The target is a glycosyl transferase family 28 C-terminal domain-containing protein from Candidatus Diapherotrites.

Target sequence: MLSKRSLWREYFLNKLIFVTLGTHPQNFDRLLKEVDLLVEKGKIKEKVFCQIGHSSYKPKSEFARFLTLDEFNKKLSEANIVITHAGEGNIGLCKNLGKKMIVIPRRKEFGEHTNDHQLELAEVVEQKKLGLVAWDVKELGKKLEELKYFTPKKVARGKINELLEKFYNEELK

Starting binder sequence: NQEKKIEELERKVRRLSFIFGIERYNLEKYSPITGVMLKPLEKIIELLNDPEKFAKKADRLEEFLDKADEIADE

Here is the predicted structure of the unmutated complex.
């Protein structure tokens, strides 16, 4: 039985890292293996949950292949840190919730995607300061340390809605 | 070189939808984030896929995308 002081330390130290690879049919074992390595080395001390999709490698941390939207949103809400592929949906949700994220783009050269379009999205994340990017998975540990001092930039949405509606009414209707 | 301009502006549209959380893949629903942007985005995608319509609107589309990018930098 844990004492109240031990439980307090566990809550502080037992923050969740949510690793999510998307639903692409290609594997992303490279990222999962690096996460496992960092846990083994003690570089990641937080609890880790992995959504691994079609990836062949089964991480040592708790995992599921796919989550319902409700399950995904629950994990995202619980997470202190999100490690994700450069998928539009995942990055958009993290950004809108103000989650600290590290993005690792899937690469064609590693068989992780049919093309390198995720590199374009990762460039936007880095340029607009929406999160951090690990261009090489071996940088993940360093990026986790940097993330401790990173504040994601917020983007105003009301103005873009107004601009889109105006453009639609004037040019597209 | 209209094809290259289409590719350039398509890239800008992808960046816009990404930056502002517009879910490109679910065009039949309001975005839970924006609620309004799906129809305008759908029409922009249609424009990019129709060379004749694109030729008529390219300058106005590019102007819009530049203004949207400025909002993203605020």
């Amino acid at each position: 039985m844990l004492s109240k002081r031990s439980l307090w330390r566990e809550y502080f130290l037992n923050k969740l890292i949510f690793v999510t690879l998307g639903t692409h049919p290609q594997n992303f074992d490279r990222l999962l293996k690096e996460v496992d390595l960092l846990v083994e080395k003690g570089k990641i001390k937080e609890k880790v949950f992995c959504q691994i999709g079609h990836s062949s490698y089964k991480p040592k941390s708790e995992f599921a292949r796919f989550l319902t939207l409700d399950e995904f949103n629950k994990k995202l809400s619980e997470a202190n840190i999100v490690i994700t592929h450069a998928g539009e949906g995942n990055i958009g949700l993290c950004k809108n919730l103000g989650k600290k994220m590290i993005v690792i783009p899937r690469r064609k050269e590693f068989g992780e995607h049919t093309n390198d379009h995720q590199l374009e999205l990762a460039e936007v994340v880095e340029q607009k300061k929406l999160g951090l990017v690990a261009w090489d998975v071996k940088e993940l540990g360093k990026k986790l340390e940097e993330l401790k001092y990173f504040t994601p930039k917020k983007v105003a949405r009301g103005k873009i809605n107004e601009l889109l509606e105006k453009f639609y009414n004037e040019e597209l209707k | 070189n209209q094809e290259k301009k289409i590719e350039e502006l398509e890239r800008k549209v992808r960046r816009l939808s990404f930056i502002f959380g517009i879910e490109r893949y679910n065009l039949e629903k309001y975005s839970p984030i924006t609620g309004v942007m799906l129809k305008p985005l759908e029409k922009i995608i249609e424009l990019l896929n129709d060379p004749e319509k694109f030729a008529k609107k390219a300058d106005r589309l590019e102007e819009f995308l530049d203004k949207a990018d400025e909002i993203a930098d605020e």

Every structure and binding effect described here is computed, not measured.

The binder's Arg24 has no steady target contact, while its Lys57 forms a salt bridge with the target's Glu171. Would Arg24→Gln with Lys57→Asp be a step backward? Yes, predicted binding worsens, and no reliable pose emerges. Aspartate may repel Glu171, though the two changes cannot be separated. The starting design remains the incumbent, the best so far, on which each mutant is built.

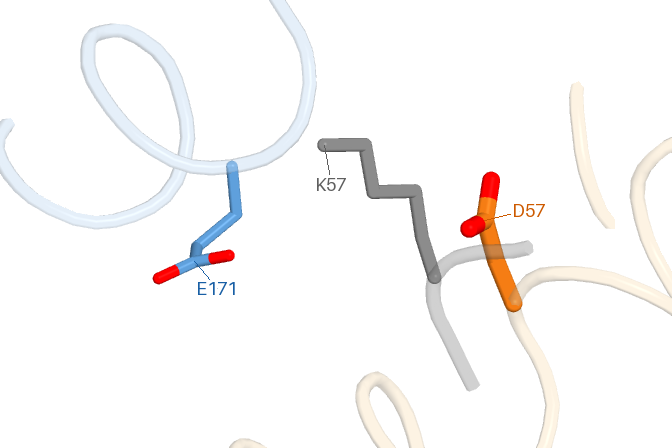
Lys57→Asp beside Glu171, with the old side chain gray, the new one orange and target residues blue. The close-ups each come from a single predicted structure, whose polar contacts are dashed; the text follows the consensus of the predictions, so the two can differ.

The binder's Arg60 pairs with target Glu170 and Glu171, and Leu61 rests on target Phe167. Does Arg60→Ile with Leu61→Pro affect binding? It seems to: predicted binding weakens sharply, with no dependable pose. Isoleucine cannot form salt bridges, and proline probably disrupts the binder's third helix.

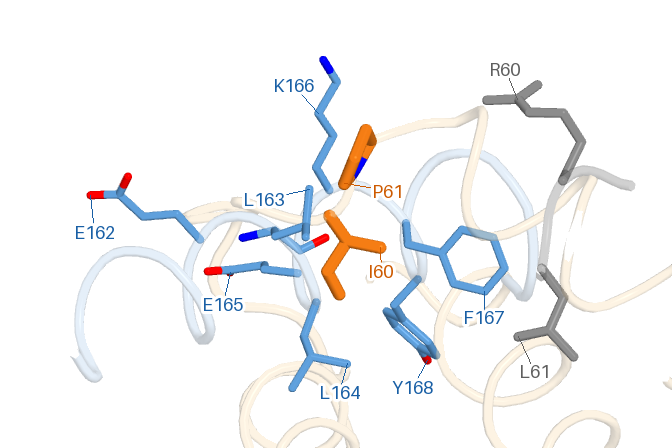
Arg60→Ile and Leu61→Pro, overlaid on the incumbent's pose near target Leu163, Leu164 and Phe167.

The binder's Phe20 lies against target Val155 and Ile160, while Ala68 grazes Ile160 and Leu163. What is the verdict on Phe20→Tyr with Ala68→Arg: tighter, looser or the same? Looser, by prediction, and the pose becomes uncertain. Either the added hydroxyl or the bulky charge could suit these nonpolar surroundings poorly.

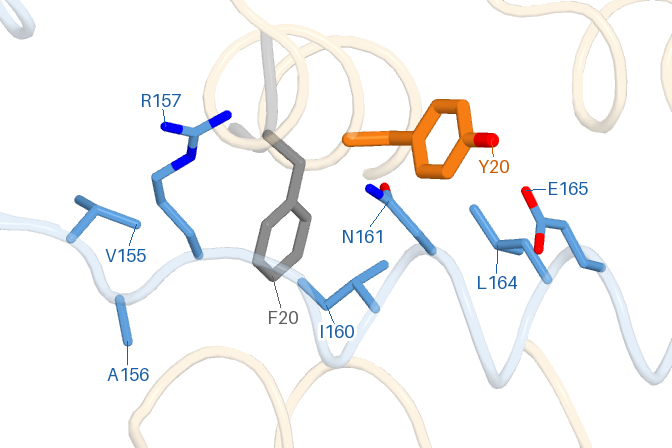
Phe20→Tyr near target Val155, Ile160 and Leu164.

Arg15, in the binder's first helix, touches target Val124 and hydrogen-bonds to Gln127. Would Arg15→Gln set the binder back? No, it is a predicted step forward, and becomes the incumbent. Glutamine keeps the Val124 contact, but the Gln127 bond goes, as does binder Arg60's bridge to Glu170. These losses do not explain the gain; perhaps less positive charge near target Lys128 helps.

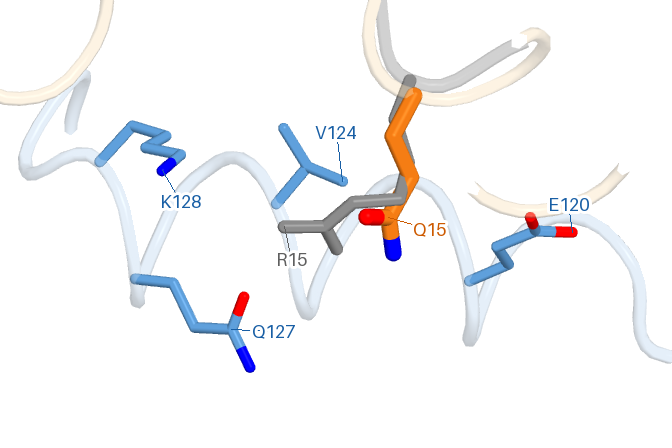
Arg15→Gln among target Glu120, Val124, Gln127 and Lys128.

The binder's Phe18 nestles among target Glu88, Ile91, Leu121, Val124 and Val125, and Phe64 covers target Leu163, Leu164 and Phe167. Does Phe18→Asp with Phe64→Ser alter binding? Apparently so: predicted binding falls steeply, leaving no credible pose. Small polar side chains presumably leave both hydrophobic patches unfilled.

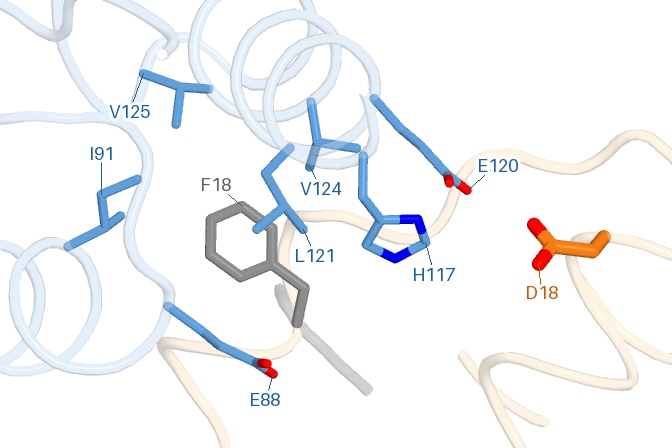
Phe18→Asp, overlaid on the incumbent's pose among target Glu88, Ile91, Leu121 and Val124.

The binder's Arg14 bridges to target Glu120, and Phe64 sits on the patch around Leu164. Is binding tighter, looser or the same with Arg14→Trp and Phe64→Asn? Much looser, as modelled, with no settled placement. Losing the charge pair, the aromatic packing or both could be responsible.

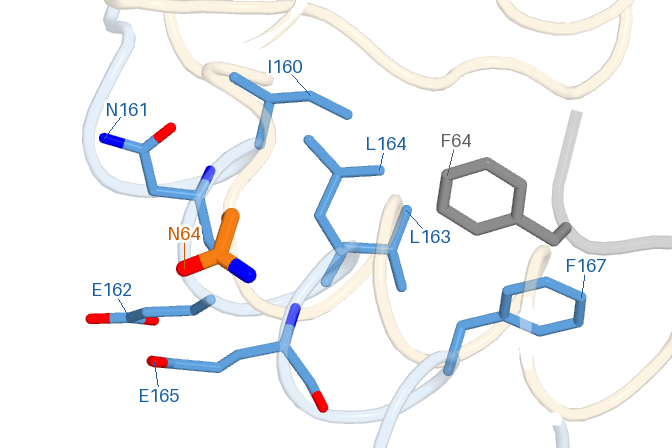
Phe64→Asn, overlaid on the incumbent's pose near target Leu163, Leu164 and Phe167.

The binder's Leu61 touches target Phe167, and Lys67 leans on target Leu163. Would Leu61→Met with Lys67→Leu be a step backward? Yes, a large predicted one, and the pose is unresolved. Both replacements seem suited to nonpolar partners, so the contacts offer little explanation.

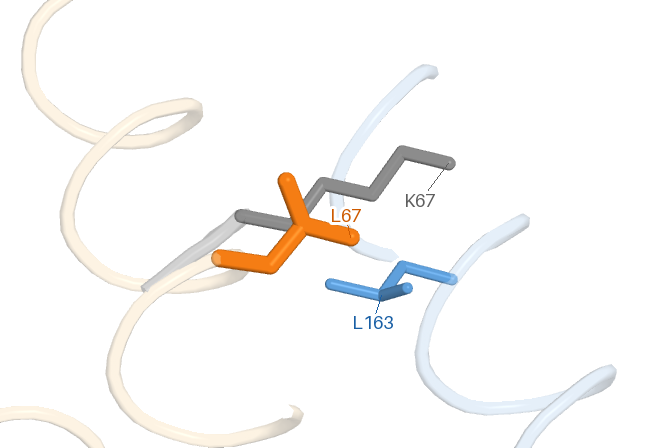
Lys67→Leu beside target Leu163.

Leu47, in the binder's second helix, only brushes target Leu172. Does Leu47→Trp affect binding? It seems to: predicted binding weakens. Tryptophan reaches target Phe167, Glu171 and Leu172, and binder Arg60 regains Glu170. However, binder Lys43 leaves Tyr168, Lys57 loses a hydrogen bond to Glu171's backbone, and Ala72 leaves Lys128. The large ring may displace existing contacts in making its own.

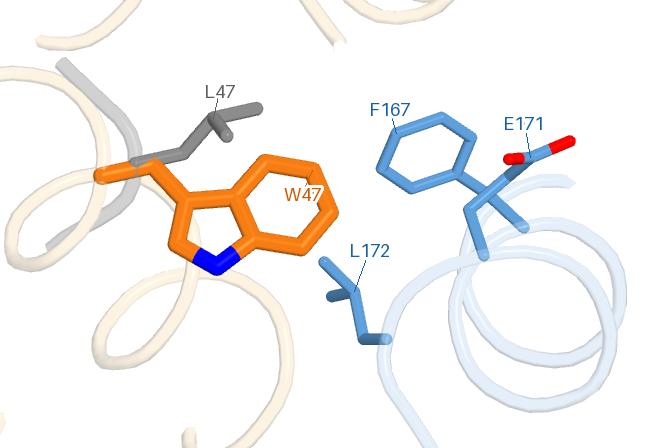
Leu47→Trp with target Phe167, Glu171 and Leu172.

The binder's Phe18 occupies the target pocket around Ile91 and Leu121. What is the verdict on Phe18→Gln alone? Far looser in the prediction, with no trustworthy pose. This isolates position 18, and suggests, consistent with the aspartate mutant, that a polar group cannot replace the ring.

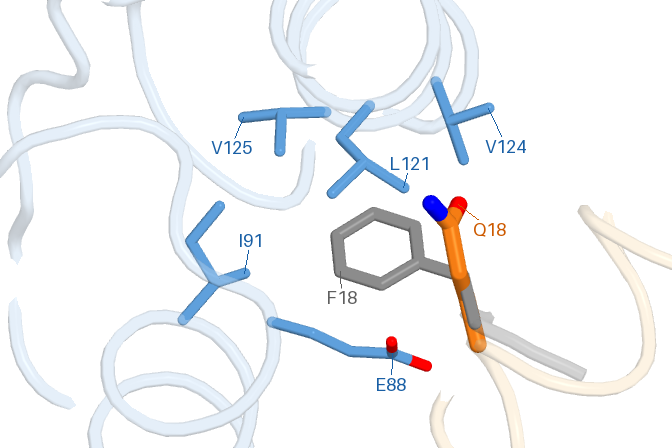
Phe18→Gln, overlaid on the incumbent's pose among target Ile91, Leu121, Val124 and Val125.

The binder's Phe20 contacts target Val155, Arg157 and Ile160, while Lys57 holds Glu171 by charge and a backbone hydrogen bond. Would Phe20→Met with Lys57→Glu lose ground? Yes, predicted binding worsens greatly, and no clear pose remains. An acid facing Glu171 is again a suspect, though methionine may contribute.

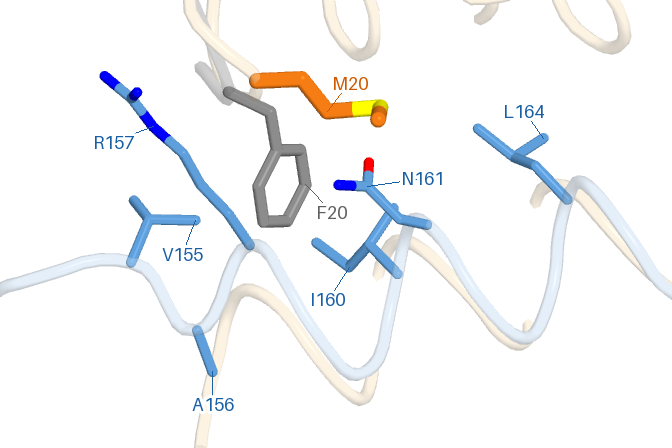
Phe20→Met near target Val155, Arg157 and Ile160.

The binder's Ile22 skims target Leu164, and Met37 has no steady partner in the incumbent. Does Ile22→Leu with Met37→Glu influence binding? It seems to: predicted binding improves, and both changes are kept. The pose shifts, Leu22 settles against Leu164, and Glu37 stays free. Binder Arg11 gains a bridge to Glu120, while Lys39 leaves Tyr168 and Lys57 loses its backbone bond. Leucine's shape may fit better, but the credit cannot be divided.

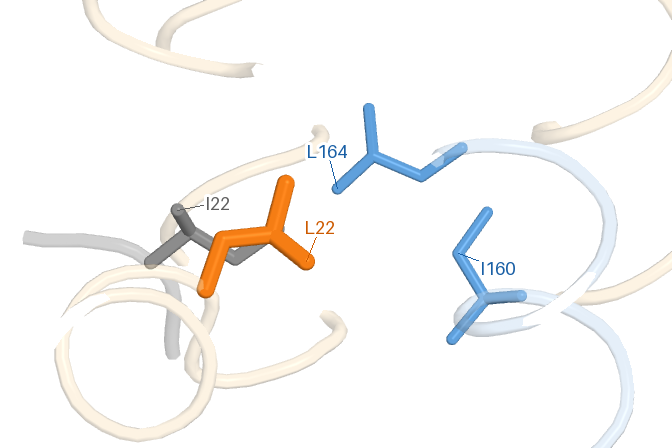
Ile22→Leu near target Ile160 and Leu164.

Glu28, in a binder loop, has no lasting target contact. Is Glu28→Asn tighter, looser or the same? About the same by prediction, so the incumbent stays. Asparagine finds no partner either, which probably explains the tolerance, although binder Lys39 returns to Tyr168.

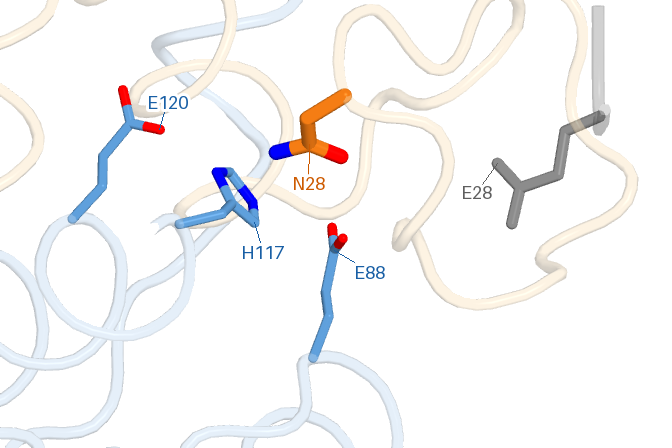
Glu28→Asn, with the old binder overlaid on the new pose, and target Glu88, His117 and Glu120.

The binder's Ile19 fits against target Val124, Lys128 and Val155. Would Ile19→Asp be a step backward? Yes, predicted binding is far worse, with no convincing pose. Burying a charge against two valines likely costs more than pairing with Lys128 could repay.

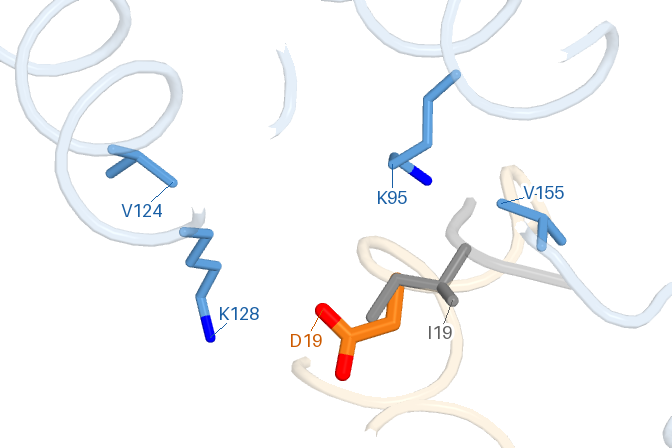
Ile19→Asp among target Lys95, Val124, Lys128 and Val155.

The binder's Phe20 touches target Val155 and Ile160 and makes a backbone hydrogen bond with Arg157, while Asp69 pairs with target Lys128. Does Phe20→Asn with Asp69→Met affect binding? It doesn't appear to in the prediction, and neither is kept. In a shifted pose, Asn20 meets Asn161 and Leu164, and Met69 has no steady partner. Binder Arg14 gains His117, Gln15 bonds to Glu120's backbone, and Glu23 escapes the like-charged Glu88. These gains may offset the losses, including Arg11's bridge and Ile19's contact with Val155.

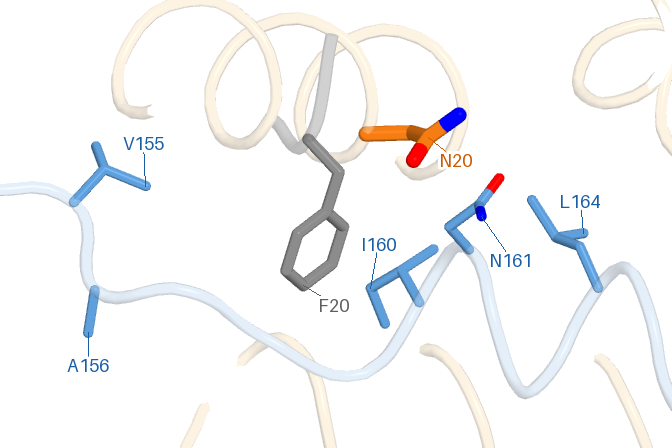
Phe20→Asn near target Val155, Ile160, Asn161 and Leu164.

The binder's Gly21 just reaches target Arg157, and Tyr25 has no steady contact. What is the verdict on Gly21→Thr with Tyr25→Arg? Much tighter, as predicted, making this the incumbent. The pose moves: Thr21 touches and hydrogen-bonds to target Glu88, and Arg25 grazes Asn96. Binder Arg14 gains His117 and Gln15 gains Glu120, while Ile19 leaves Lys128 and both Ile19 and Phe20 leave Val155. Threonine's hydroxyl may anchor the new arrangement, though neither change is tested alone.

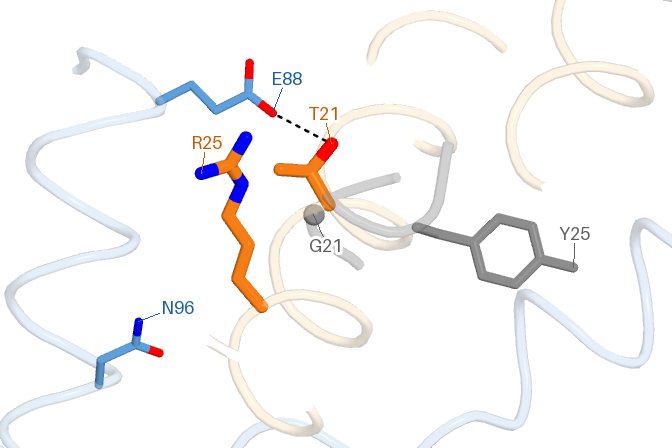
Gly21→Thr and Tyr25→Arg near target Glu88 and Asn96, with the old binder overlaid on the new pose.

The binder's Arg14 now holds target His117 and Glu120, and Phe64 still covers Leu163, Leu164 and Phe167. Would Arg14→Tyr with Phe64→Ile set binding back? Yes, severely in the prediction, and no firm pose is found. Tyrosine lacks the charge, and isoleucine, though hydrophobic, may be too small for the patch.

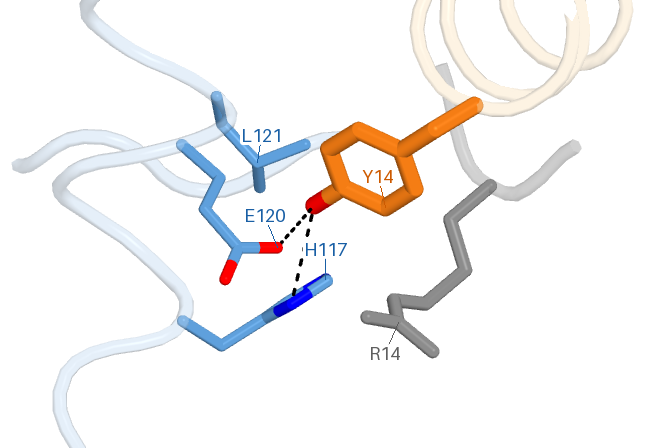
Arg14→Tyr near target His117, Glu120 and Leu121.

The binder's Gln2 has no steady contact, and Ala72 rests on target Lys128. Does Gln2→Glu with Ala72→Ser affect binding? It seems to: predicted binding weakens greatly. Glu2 stays free, Ser72 hydrogen-bonds to Lys128, binder Lys67 gains Leu163, and Ile19 loses Ile160. Such modest differences hardly explain so large a drop.

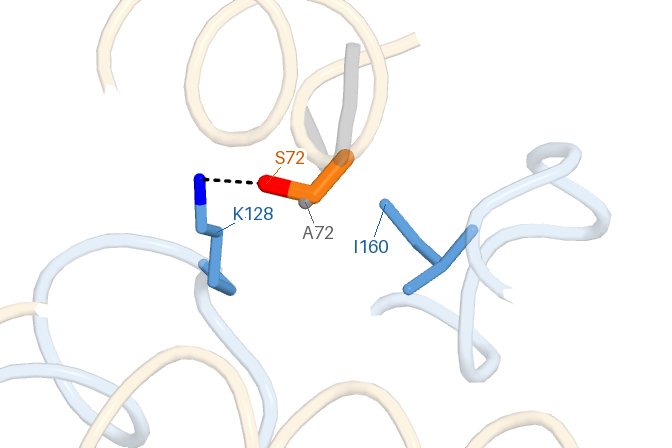
Ala72→Ser with target Lys128 and Ile160.

The binder's Lys57 and Arg60 both form salt bridges with target Glu171. Is Lys57→Arg with Arg60→Leu tighter, looser or the same? Far looser, as computed, with the placement uncertain. Position 57 keeps its charge, so the lost bridge from position 60 is a likely cause, though arginine may also fit poorly.

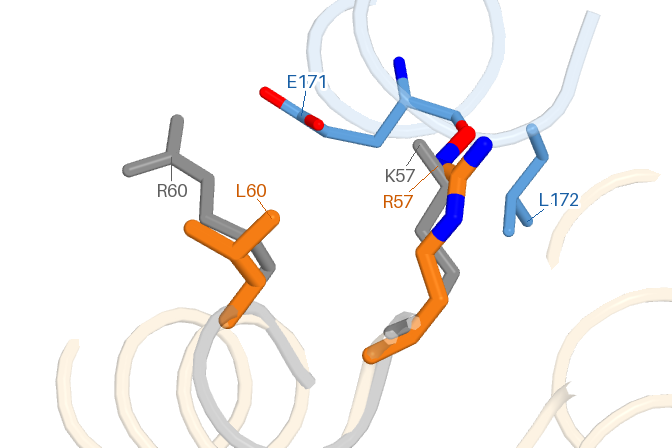
Lys57→Arg and Arg60→Leu near target Glu171 and Leu172.

The best design carries Arg15→Gln, Gly21→Thr, Ile22→Leu, Tyr25→Arg and Met37→Glu. It is predicted to bind far better than the start, with a confidently modelled interface.

Final binder sequence: NQEKKIEELERKVRQLSFIFTLERRNLEKYSPITGVELKPLEKIIELLNDPEKFAKKADRLEEFLDKADEIADE

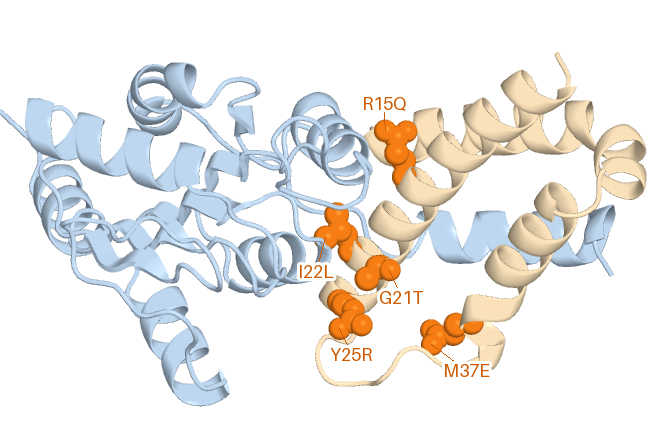
The final complex, with the target pale blue, the binder pale orange and changed side chains as orange spheres.

The predictions favor a binder that covers two hydrophobic target surfaces. Binder Phe18 fills the pocket around Ile91 and Leu121, supported by Ile19 on Val124 and Ile160, and by Leu22, which ends up on Ile91 and Val155. Binder Phe64 and Leu61 cover the patch formed by Leu163, Leu164 and Phe167. Single changes support nonpolar side chains at 18 and 19, whereas the evidence for 61 and 64 comes only from paired changes.

Around these surfaces, the predictions favor positive binder residues facing target acids: Arg14 at Glu120, and Lys57 and Arg60 at Glu171. Neutral hydrogen-bonding side chains suit the first helix, with Gln15 at Glu120 and Glu123, and Thr21 at Glu88. They disfavor polar replacements for Phe18, an acid at 19, tryptophan at 47 and, less certainly, acids at 57 or proline in the third helix.